# Mutating a minibinder against an M67 family metallopeptidase

The target is an M67 family metallopeptidase from an Alphaproteobacteria bacterium.

Target sequence: MTVSAVSLAAADLAALARAAEETFPDEACAILEGTVTGTVVQVERVHLAPNVAADRRLAFEVDPRVLLRLHRELRGTPRDIVGVWHSHPDGNATPSATDFARTYDPSLAWIITGVTGAGATASRAFRVDSVAFAEVALTERRS

Starting binder: MSRAQRAFRRLLSLGGNPAELIRRIIAFLESGDDEDAEEAEDFYDEGVPPEIRASYDAEYREAKRKRARR

A model of the two together, with the target as the first chain:
């Protein structure tokens, strides 16, 4: 199955943009929880997580305590970790070479938000195929 | 692939390089609550490939021993 879109609540996307702005000039990151319906990744909860990278302006590393706790919480439920979000403080919502080097679980969708001192710019979504990130639709759900 | 093995690959995608990830998991095992420690143990024992574990088993056993003294 090939992912064609990532869908999340408009309120969640706004919260991610605010987190990117508040964390600038460091990268912010979050874990995306949800389900996959057909070819659409349905993000249902967003979990902001501390970035524990040594150089947070250039990289992100999600605190594994958050990940392990969430992994435990989701055991036996229909929802799973379906993706990752992080901000790029250079304003460019394009995956970096560093992002590509760490695509060990290609089932995860990626959402990237560009951010500068002037605020959040664009958010873009990607799937991982065998050799690259491929951009997919990012759709907002209104409640 | 087991649930723990999928978790390891996912953690690598989210948490950076393998060495830093495994050291953080071992530290979490030492200092986390009992339920978190159980998940970390399952992850290490079942998720981390045996060839990788060889470099960290001494640290892992020491962390478990320190936790048992808590």
């Amino acid at each position: 199955m090939t992912v064609s879109a990532v869908s999340l609540a408009a309120a969640d996307l706004a919260a991610l943009a605010r987190a990117a702005e508040e964390t600038f000039p460091d990268e912010a990151c979050a874990i995306l929880e949800g389900t996959v319906t057909g070819t659409v990744v349905q993000v249902e909860r967003v979990h902001l997580a501390p970035n524990v990278a040594a150089d947070r302006r250039l990289a992100f590393e999600v605190d594994p305590r958050v990940l392990l706790r969430l992994h435990r919480e989701l055991r036996g439920t229909p929802r799973d970790i379906v993706g990752v979000w992080h901000s790029h403080p250079d304003g460019n919502a394009t995956p970096s070479a560093t992002d590509f080097a760490r695509t060990y679980d290609p089932s995860l969708a990626w959402i990237i938000t560009g951010v500068t001192g002037a605020g959040a710019t664009a958010s873009r979504a990607f799937r991982v195929d065998s050799v690259a990130f491929a951009e997919v639709a990012l759709t907002e759900r209104r409640s | 692939m087991s649930r723990a093995q999928r978790a390891f690959r996912r953690l690598l995608s989210l948490g950076g390089n393998p060495a830093e990830l495994i050291r953080r998991i071992i530290a979490f095992l030492e200092s986390g609550d009992d339920e978190d420690a159980e998940e970390a143990e399952d992850f290490y024992d079942e998720g981390v490939p045996p060839e990788i574990r060889a470099s960290y088993d001494a640290e892992y056993r020491e962390a478990k021993r320190k936790r048992a003294r808590r």

Every structure and every effect on binding described here comes from a computational prediction, not from an experiment.

## Round 1: L11R

Leu11, in the binder's first helix, rests against the target's Leu67. With arginine in its place, the design is predicted to bind worse, so the parent sequence stays.

Arg11 still reaches Leu67 and adds a hydrogen bond to the target's His71, but the binder's Arg3 loses part of its hold on that histidine. The new bond probably does not repay the cost of putting a charge beside a hydrophobic surface.

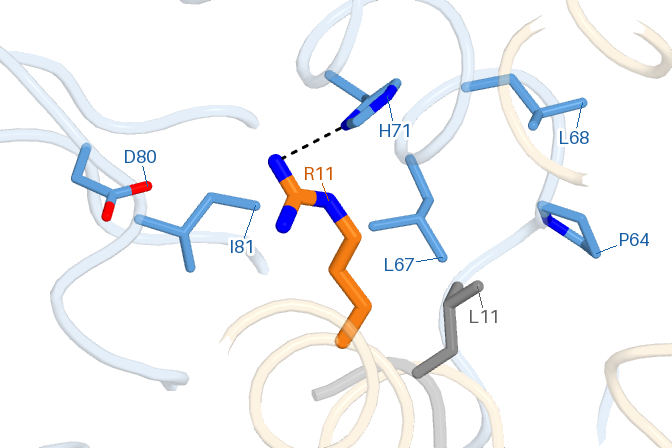
L11R near the target's Leu67, Leu68 and His71, with the old side chain in gray, the new one in orange and target residues in blue. Dashes in these pictures mark polar contacts in a single prediction; the discussion ignores those that don't recur across predictions.

## Round 2: F28I

Phe28, in the binder's second helix, lies against the target's Arg65 and Leu68. Changing it to isoleucine is predicted to boost binding, and F28I enters the parent sequence.

Ile28 keeps those neighbors and also meets Pro64. A compact, branched side chain may sit against this target helix more comfortably than a flat ring.

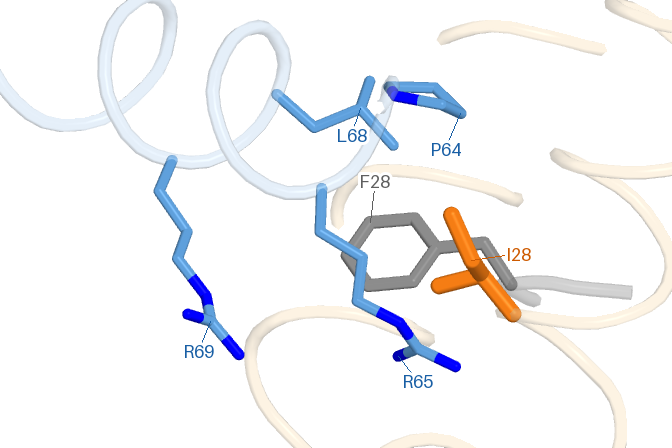
F28I with the target's Pro64, Arg65, Leu68 and Arg69.

## Round 3: I28A

Next, alanine replaces that isoleucine, which touches the target's Pro64, Arg65 and Leu68. The mutation is predicted to destabilize the complex severely and is discarded.

Ala28 has no lasting contact with the target, and the binder's Glu35 and Asp36 lose contacts too. A methyl group seems too short to bridge the gap between the helices.

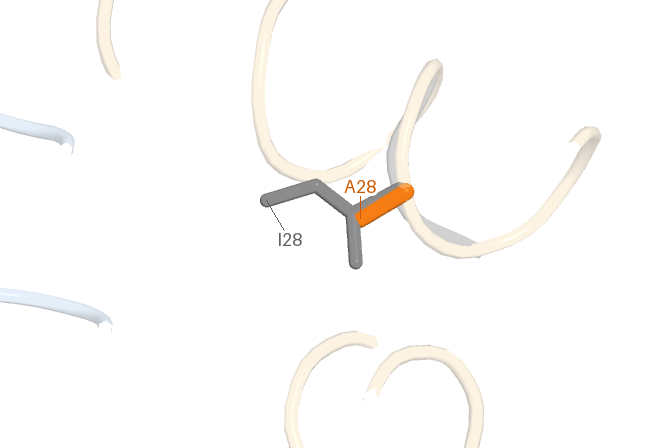
I28A, with the old binder laid onto the new pose and no target residue close enough to draw.

## Round 4: L14M and E62R

The binder's Leu14 nestles among the target's Val62, Leu67 and Val84, while its backbone hydrogen bonds to Val62 and Arg102. The binder's Glu62, in the fourth helix, is away from the interface. With methionine at 14 and arginine at 62, the design is predicted to bind better, and both mutations carry forward.

Met14 preserves leucine's contacts and extends to the target's Ile31 and Leu108, while Arg62 stays out of contact. A flexible chain filling the pocket more fully is a plausible explanation, though neither mutation is tested alone.

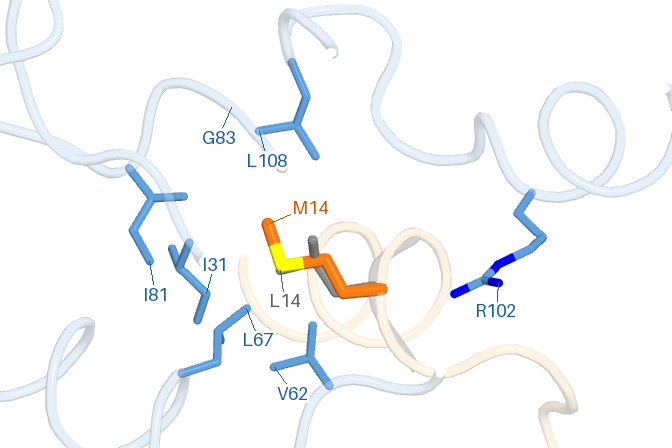
L14M among the target's Ile31, Val62, Leu67 and Leu108.

## Round 5: M14E

Glutamate now replaces Met14 in the pocket lined by the target's Ile31, Val62, Leu67, Val84 and Leu108. By the model, this design is far less likely to bind, and methionine stays.

Glu14 keeps the backbone hydrogen bonds and most of the packing, losing only Leu108. The likely trouble is chemical: a carboxylate must shed water to enter this greasy pocket, and it gains no salt bridge in return.

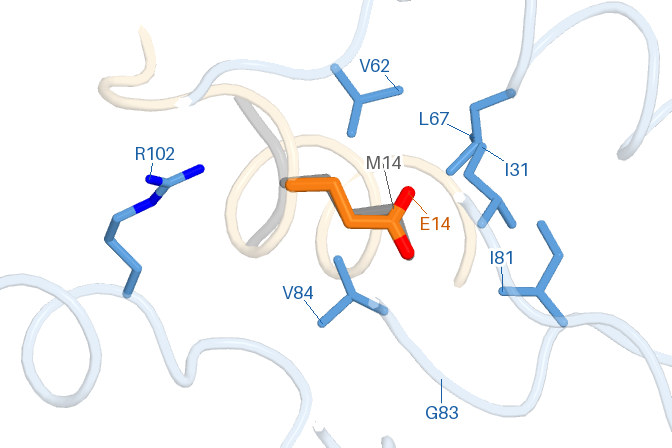
M14E among the target's Ile31, Val62, Leu67 and Val84.

## Round 6: L11E and L12H

In the parent sequence, Leu11 covers the target's Pro64, Leu67 and Leu68, and Leu12 leans on Tyr104. Swapping them for glutamate and histidine, respectively, is predicted to diminish binding sharply. Neither is kept.

His12 still meets Tyr104, but Glu11 retains only Leu67, and the binder's Ala7 comes away from His71. As in round 1, a charge at position 11 looks unwelcome, although the histidine may share the blame.

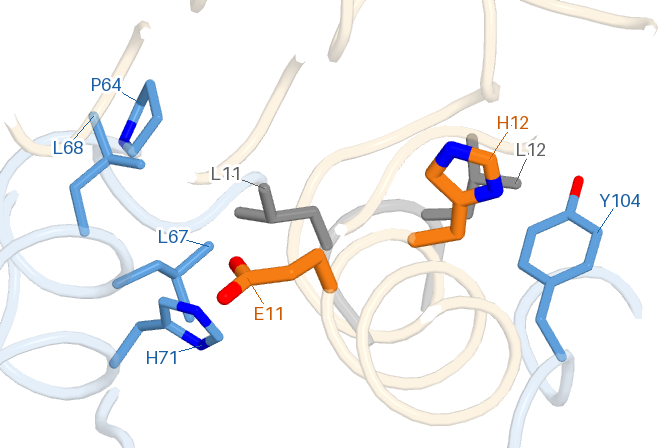
L11E and L12H with the target's Pro64, Leu67, Leu68 and Tyr104.

## Round 7: S13A

The binder's Ser13 hydrogen bonds to the backbone of a target loop at Arg102, Tyr104 and Asp105. Alanine here leaves predicted binding about the same, and the parent sequence keeps serine.

Ala13 loses the side-chain bonds and holds only its own backbone bond to Arg102. The hydroxyl may contribute little overall because water can satisfy the same loop groups.

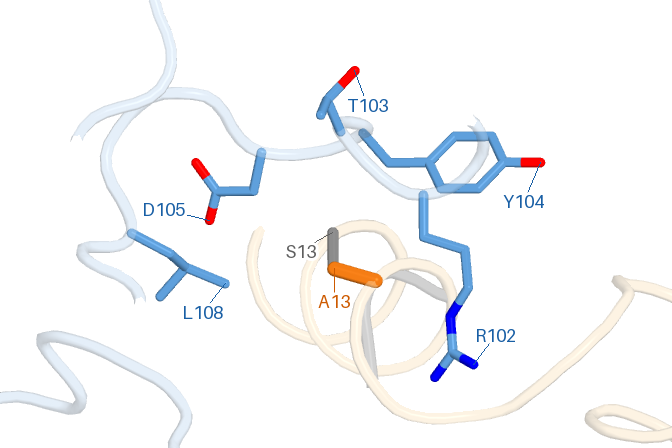
S13A beside the target loop containing Arg102, Tyr104 and Asp105.

## Round 8: R24E and E39I

Arg24, in the binder's second helix, forms a salt bridge with the target's Glu61, hydrogen bonds to the Val52 backbone and touches Val52 and Pro64. Glu39, in the third helix, lies against Leu68 and Arg72 and pairs with Arg75. With glutamate at 24 and isoleucine at 39, the design is predicted to bind much worse and is dropped.

Glu24 keeps only Pro64. Ile39 contacts Leu68, Arg69 and Arg72 but cannot form a salt bridge. Each mutation removes a complementary charge, so either or both could be responsible.

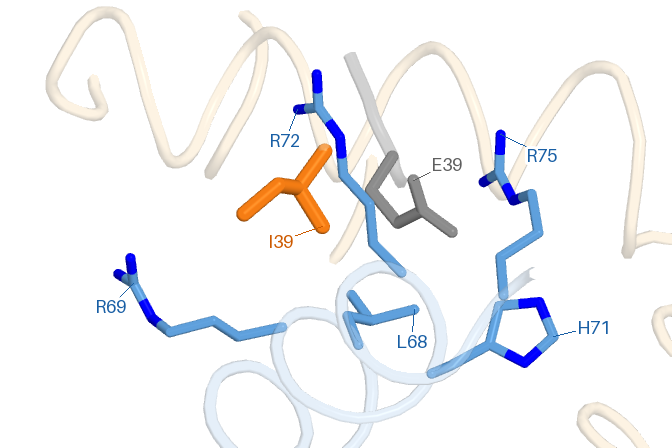
E39I with the target's Leu68, Arg69, Arg72 and Arg75.

## Round 9: R10L

Arg10, in the binder's first helix, makes salt bridges with the target's Asp80 and Asp105. Replacing it with leucine is predicted to stabilize the complex, and R10L joins the parent sequence.

Leu10 settles against Leu67, Ile81, Asp105 and Leu108. Meanwhile the binder's Arg6, a helical turn away, picks up the Asp80 salt bridge and bonds to the Ile81 backbone. The gain probably comes from covering hydrophobic surface while a neighbor takes over the charge pairing.

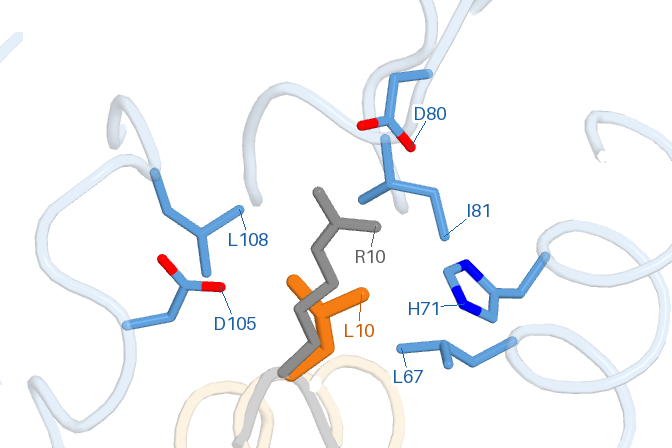
R10L with the target's Leu67, Asp80, Ile81, Asp105 and Leu108.

## Round 10: E39D

The binder's Glu39 now lies against the target's Arg72 and forms a salt bridge with it. Shortened to aspartate, it gives a design that is more likely to bind, by the model, and this becomes the parent sequence.

Asp39 keeps the salt bridge and adds contact with Leu68, while the binder's Leu21 reaches Pro64. The shorter acid may let the helices sit closer without sacrificing the charge pair.

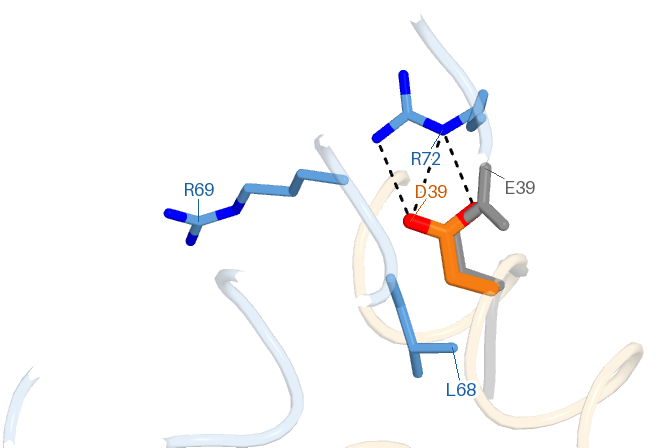
E39D with the target's Leu68, Arg69 and Arg72.

## Round 11: M14F and D45P

Phenylalanine replaces Met14 in the pocket around the target's Val62, and proline replaces Asp45, a third-helix residue clear of the target. The pair is predicted to diminish binding and is not retained.

Phe14 gains Ile81 but loses Leu108 and the backbone bond to Arg102, while Pro45 makes no stable contact. A rigid ring may fit the pocket poorly, but proline can also distort a helix, so the cause remains open.

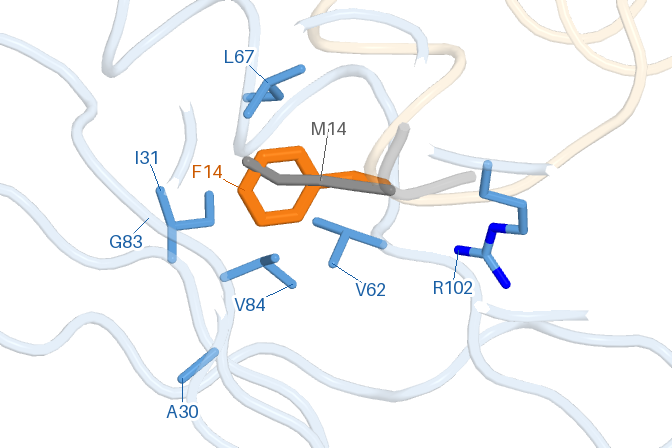
M14F among the target's Ile31, Val62, Leu67, Val84 and Arg102.

## Round 12: R24E and I25K

Arg24, the binder's link to the target's Val52, Glu61 and Pro64, again becomes glutamate. Its neighbor Ile25, which only grazes Pro64 and Leu68, becomes lysine. Together they are predicted to destabilize the complex greatly, and the parent sequence stands.

Neither new residue holds onto the target, and Ile28 loses Pro64 and Arg65. Repulsion between Glu24 and the target's Glu61 would fit both this round and round 8, though R24E never appears alone.

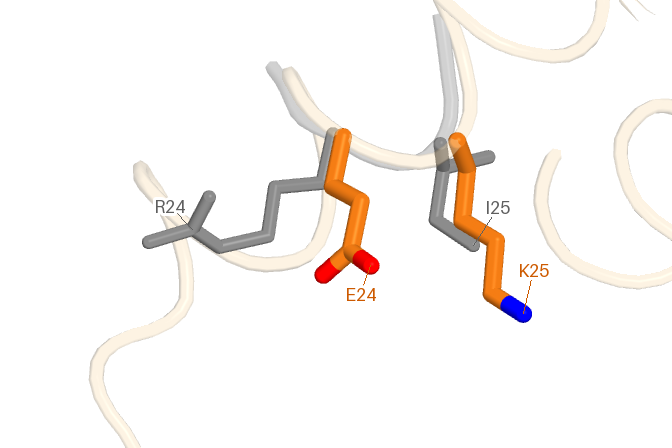
R24E and I25K, with the old binder laid onto the new pose and no target residue near enough to show.

## Round 13: I28V

The binder's Ile28, currently touching the target's Pro64 and Arg65, is trimmed to valine. Predicted binding is essentially unchanged, and isoleucine stays.

Val28 keeps only Arg65, while the binder's Ile25 now rests on Leu68. Unlike alanine, valine apparently has enough bulk for this site, so the Pro64 contact gained in round 2 may be dispensable.

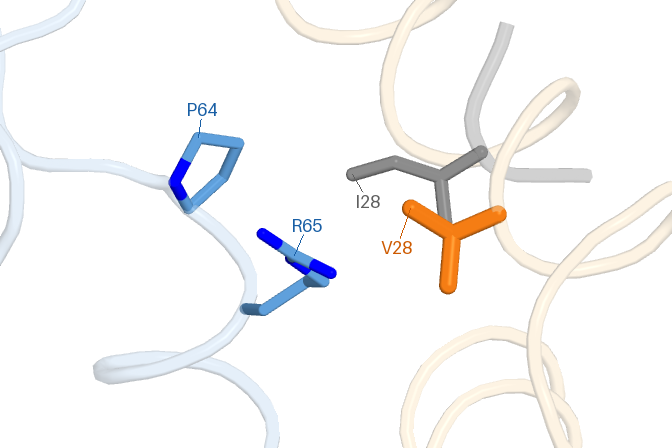
I28V with the target's Pro64 and Arg65.

## Round 14: R6D and L11I

The binder's Arg6 pairs with the target's Asp80 and Asp105 and bonds to the Ile81 backbone, while Leu11 spans Pro64, Leu67 and Leu68. With aspartate at 6 and isoleucine at 11, the design is far less likely to bind, by the model. Both are discarded.

Asp6 merely brushes Asp105, Ile11 loses Pro64, and the binder's Arg3 gives up its hydrogen bonds to His71. An acid facing the target's aspartates is the more obvious suspect, but isoleucine's different shape could also matter.

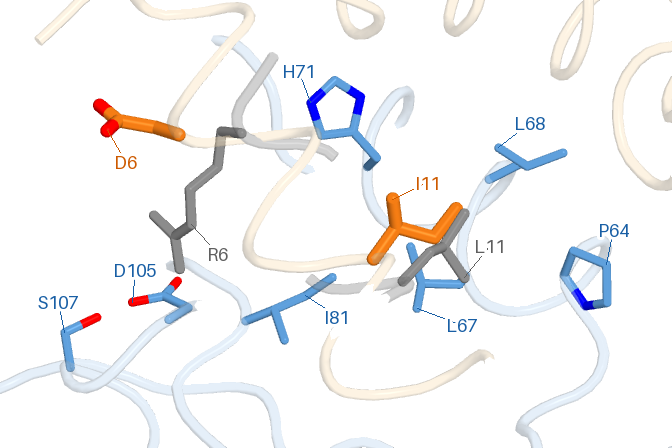
R6D and L11I with the target's Pro64, Leu67, Leu68, Ile81 and Asp105.

## Round 15: G16P and E20T

Gly16, in the loop after the binder's first helix, has only slight contact with the target's Glu61 and Arg102. Glu20, in the second helix, sits near the like-charged Glu61. Proline at 16 and threonine at 20 make no clear difference to predicted binding and are not adopted.

Pro16 rests on Glu61, Thr20 leaves the interface, and the binder's Arg24 loses Pro64. Either these positions matter little or small effects cancel.

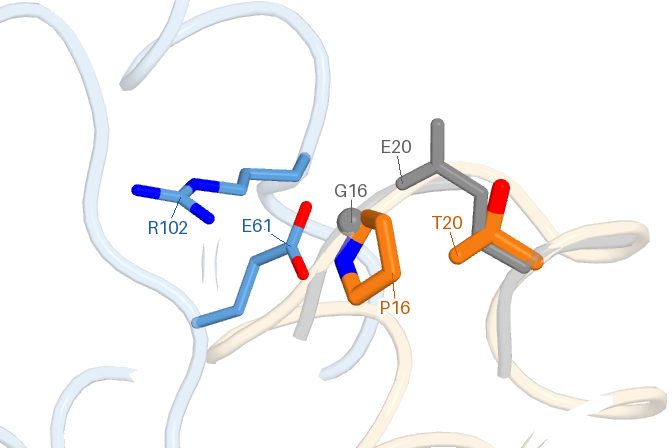
G16P and E20T with the target's Glu61 and Arg102.

## Round 16: L10A

The binder's Leu10 contacts the target's Leu67, Ile81, Asp105 and Leu108. Cut back to alanine, it yields a design predicted to bind worse, so leucine remains.

Ala10 reaches only Leu108, and the binder's Arg3 shifts from His71 toward Asp80. This suggests that the gain in round 9 depends on leucine's bulk as well as any benefit from removing arginine.

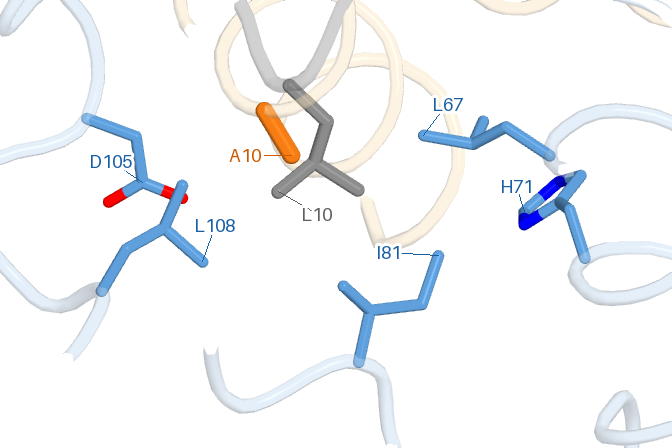
L10A with the target's Leu67, Ile81, Asp105 and Leu108.

## Round 17: G16N

The binder's Gly16, at the fringe of the target's Glu61 and Arg102, becomes asparagine. Predicted binding holds roughly level, and the parent sequence is unchanged.

Asn16 adds a hydrogen bond to the target's Val62 backbone, while the binder's Ser13 loses one to Arg102. The trade may simply be even, and this loop position again looks tolerant.

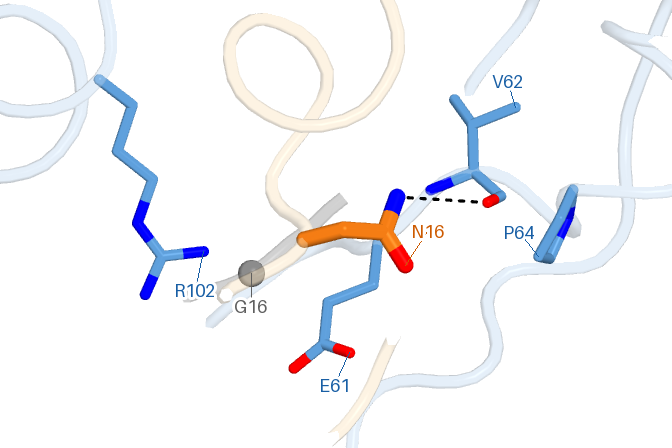
G16N with the target's Glu61, Val62, Pro64 and Arg102.

## Round 18: L10I and D39F

Isoleucine replaces the binder's Leu10, which touches the target's Leu67, Ile81, Asp105 and Leu108. Phenylalanine replaces Asp39, which touches Leu68 and pairs with Arg72. The combination is predicted to diminish binding greatly and is dropped.

Ile10 keeps leucine's partners. Phe39 lies against Leu68, Arg69 and Arg72 without a salt bridge, and the binder's Leu11 and Met14 lose Leu68 and Leu67, respectively. Trading an acid for a bulky ring among arginines is a plausible cause, though L10I may contribute.

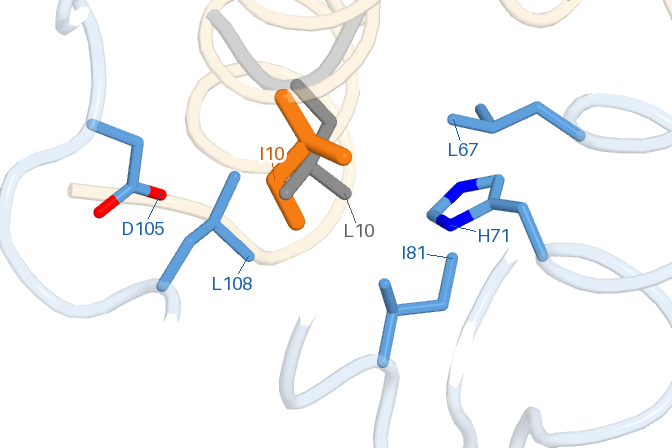
L10I with the target's Leu67, Ile81, Asp105 and Leu108.

## The resulting design

The best design overall comes from round 10 and carries R10L, L14M, F28I, E39D and E62R. It is predicted to bind far better than the starting binder, with a confidently modelled interface.

Final binder: MSRAQRAFRLLLSMGGNPAELIRRIIAILESGDDEDAEDAEDFYDEGVPPEIRASYDAEYRRAKRKRARR

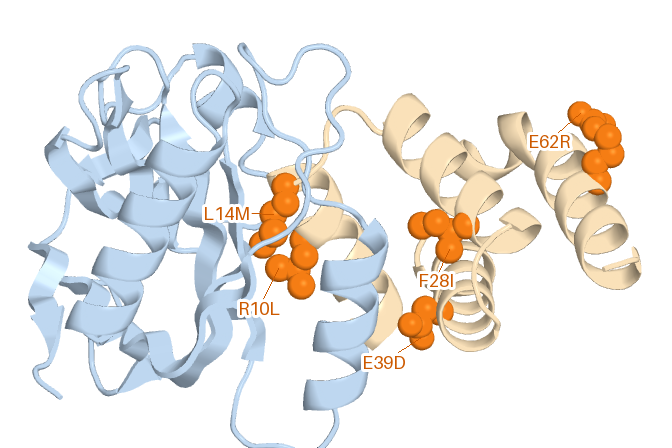
The final complex, with the target in pale blue, the binder in pale orange and the side chains that differ from the start as orange spheres.

## What this target wants from a binder

The predictions favor a hydrophobic core built on the binder's first helix. Leucine at 10 covers the target's Leu67, Ile81 and Leu108, leucine at 11 covers Pro64, Leu67 and Leu68, and methionine at 14 fills the pocket around Ile31, Val62 and Val84. On the second helix, position 28 does best with a medium-sized branched residue, either isoleucine or valine.

Around that core, the model favors complementary charges: Arg6 facing the target's Asp80 and Asp105, Arg24 facing Glu61, and a short acid at 39 facing Arg72. The evidence for both arginines comes only from paired mutations. The binder's Ser13 and Gly16 tolerate the substitutions tried.

The predictions argue against charges at 11 or 14 and against shrinking 10 or 28 to alanine. Less certainly, they also disfavor acids at 6 or 24 and hydrophobic residues at 39.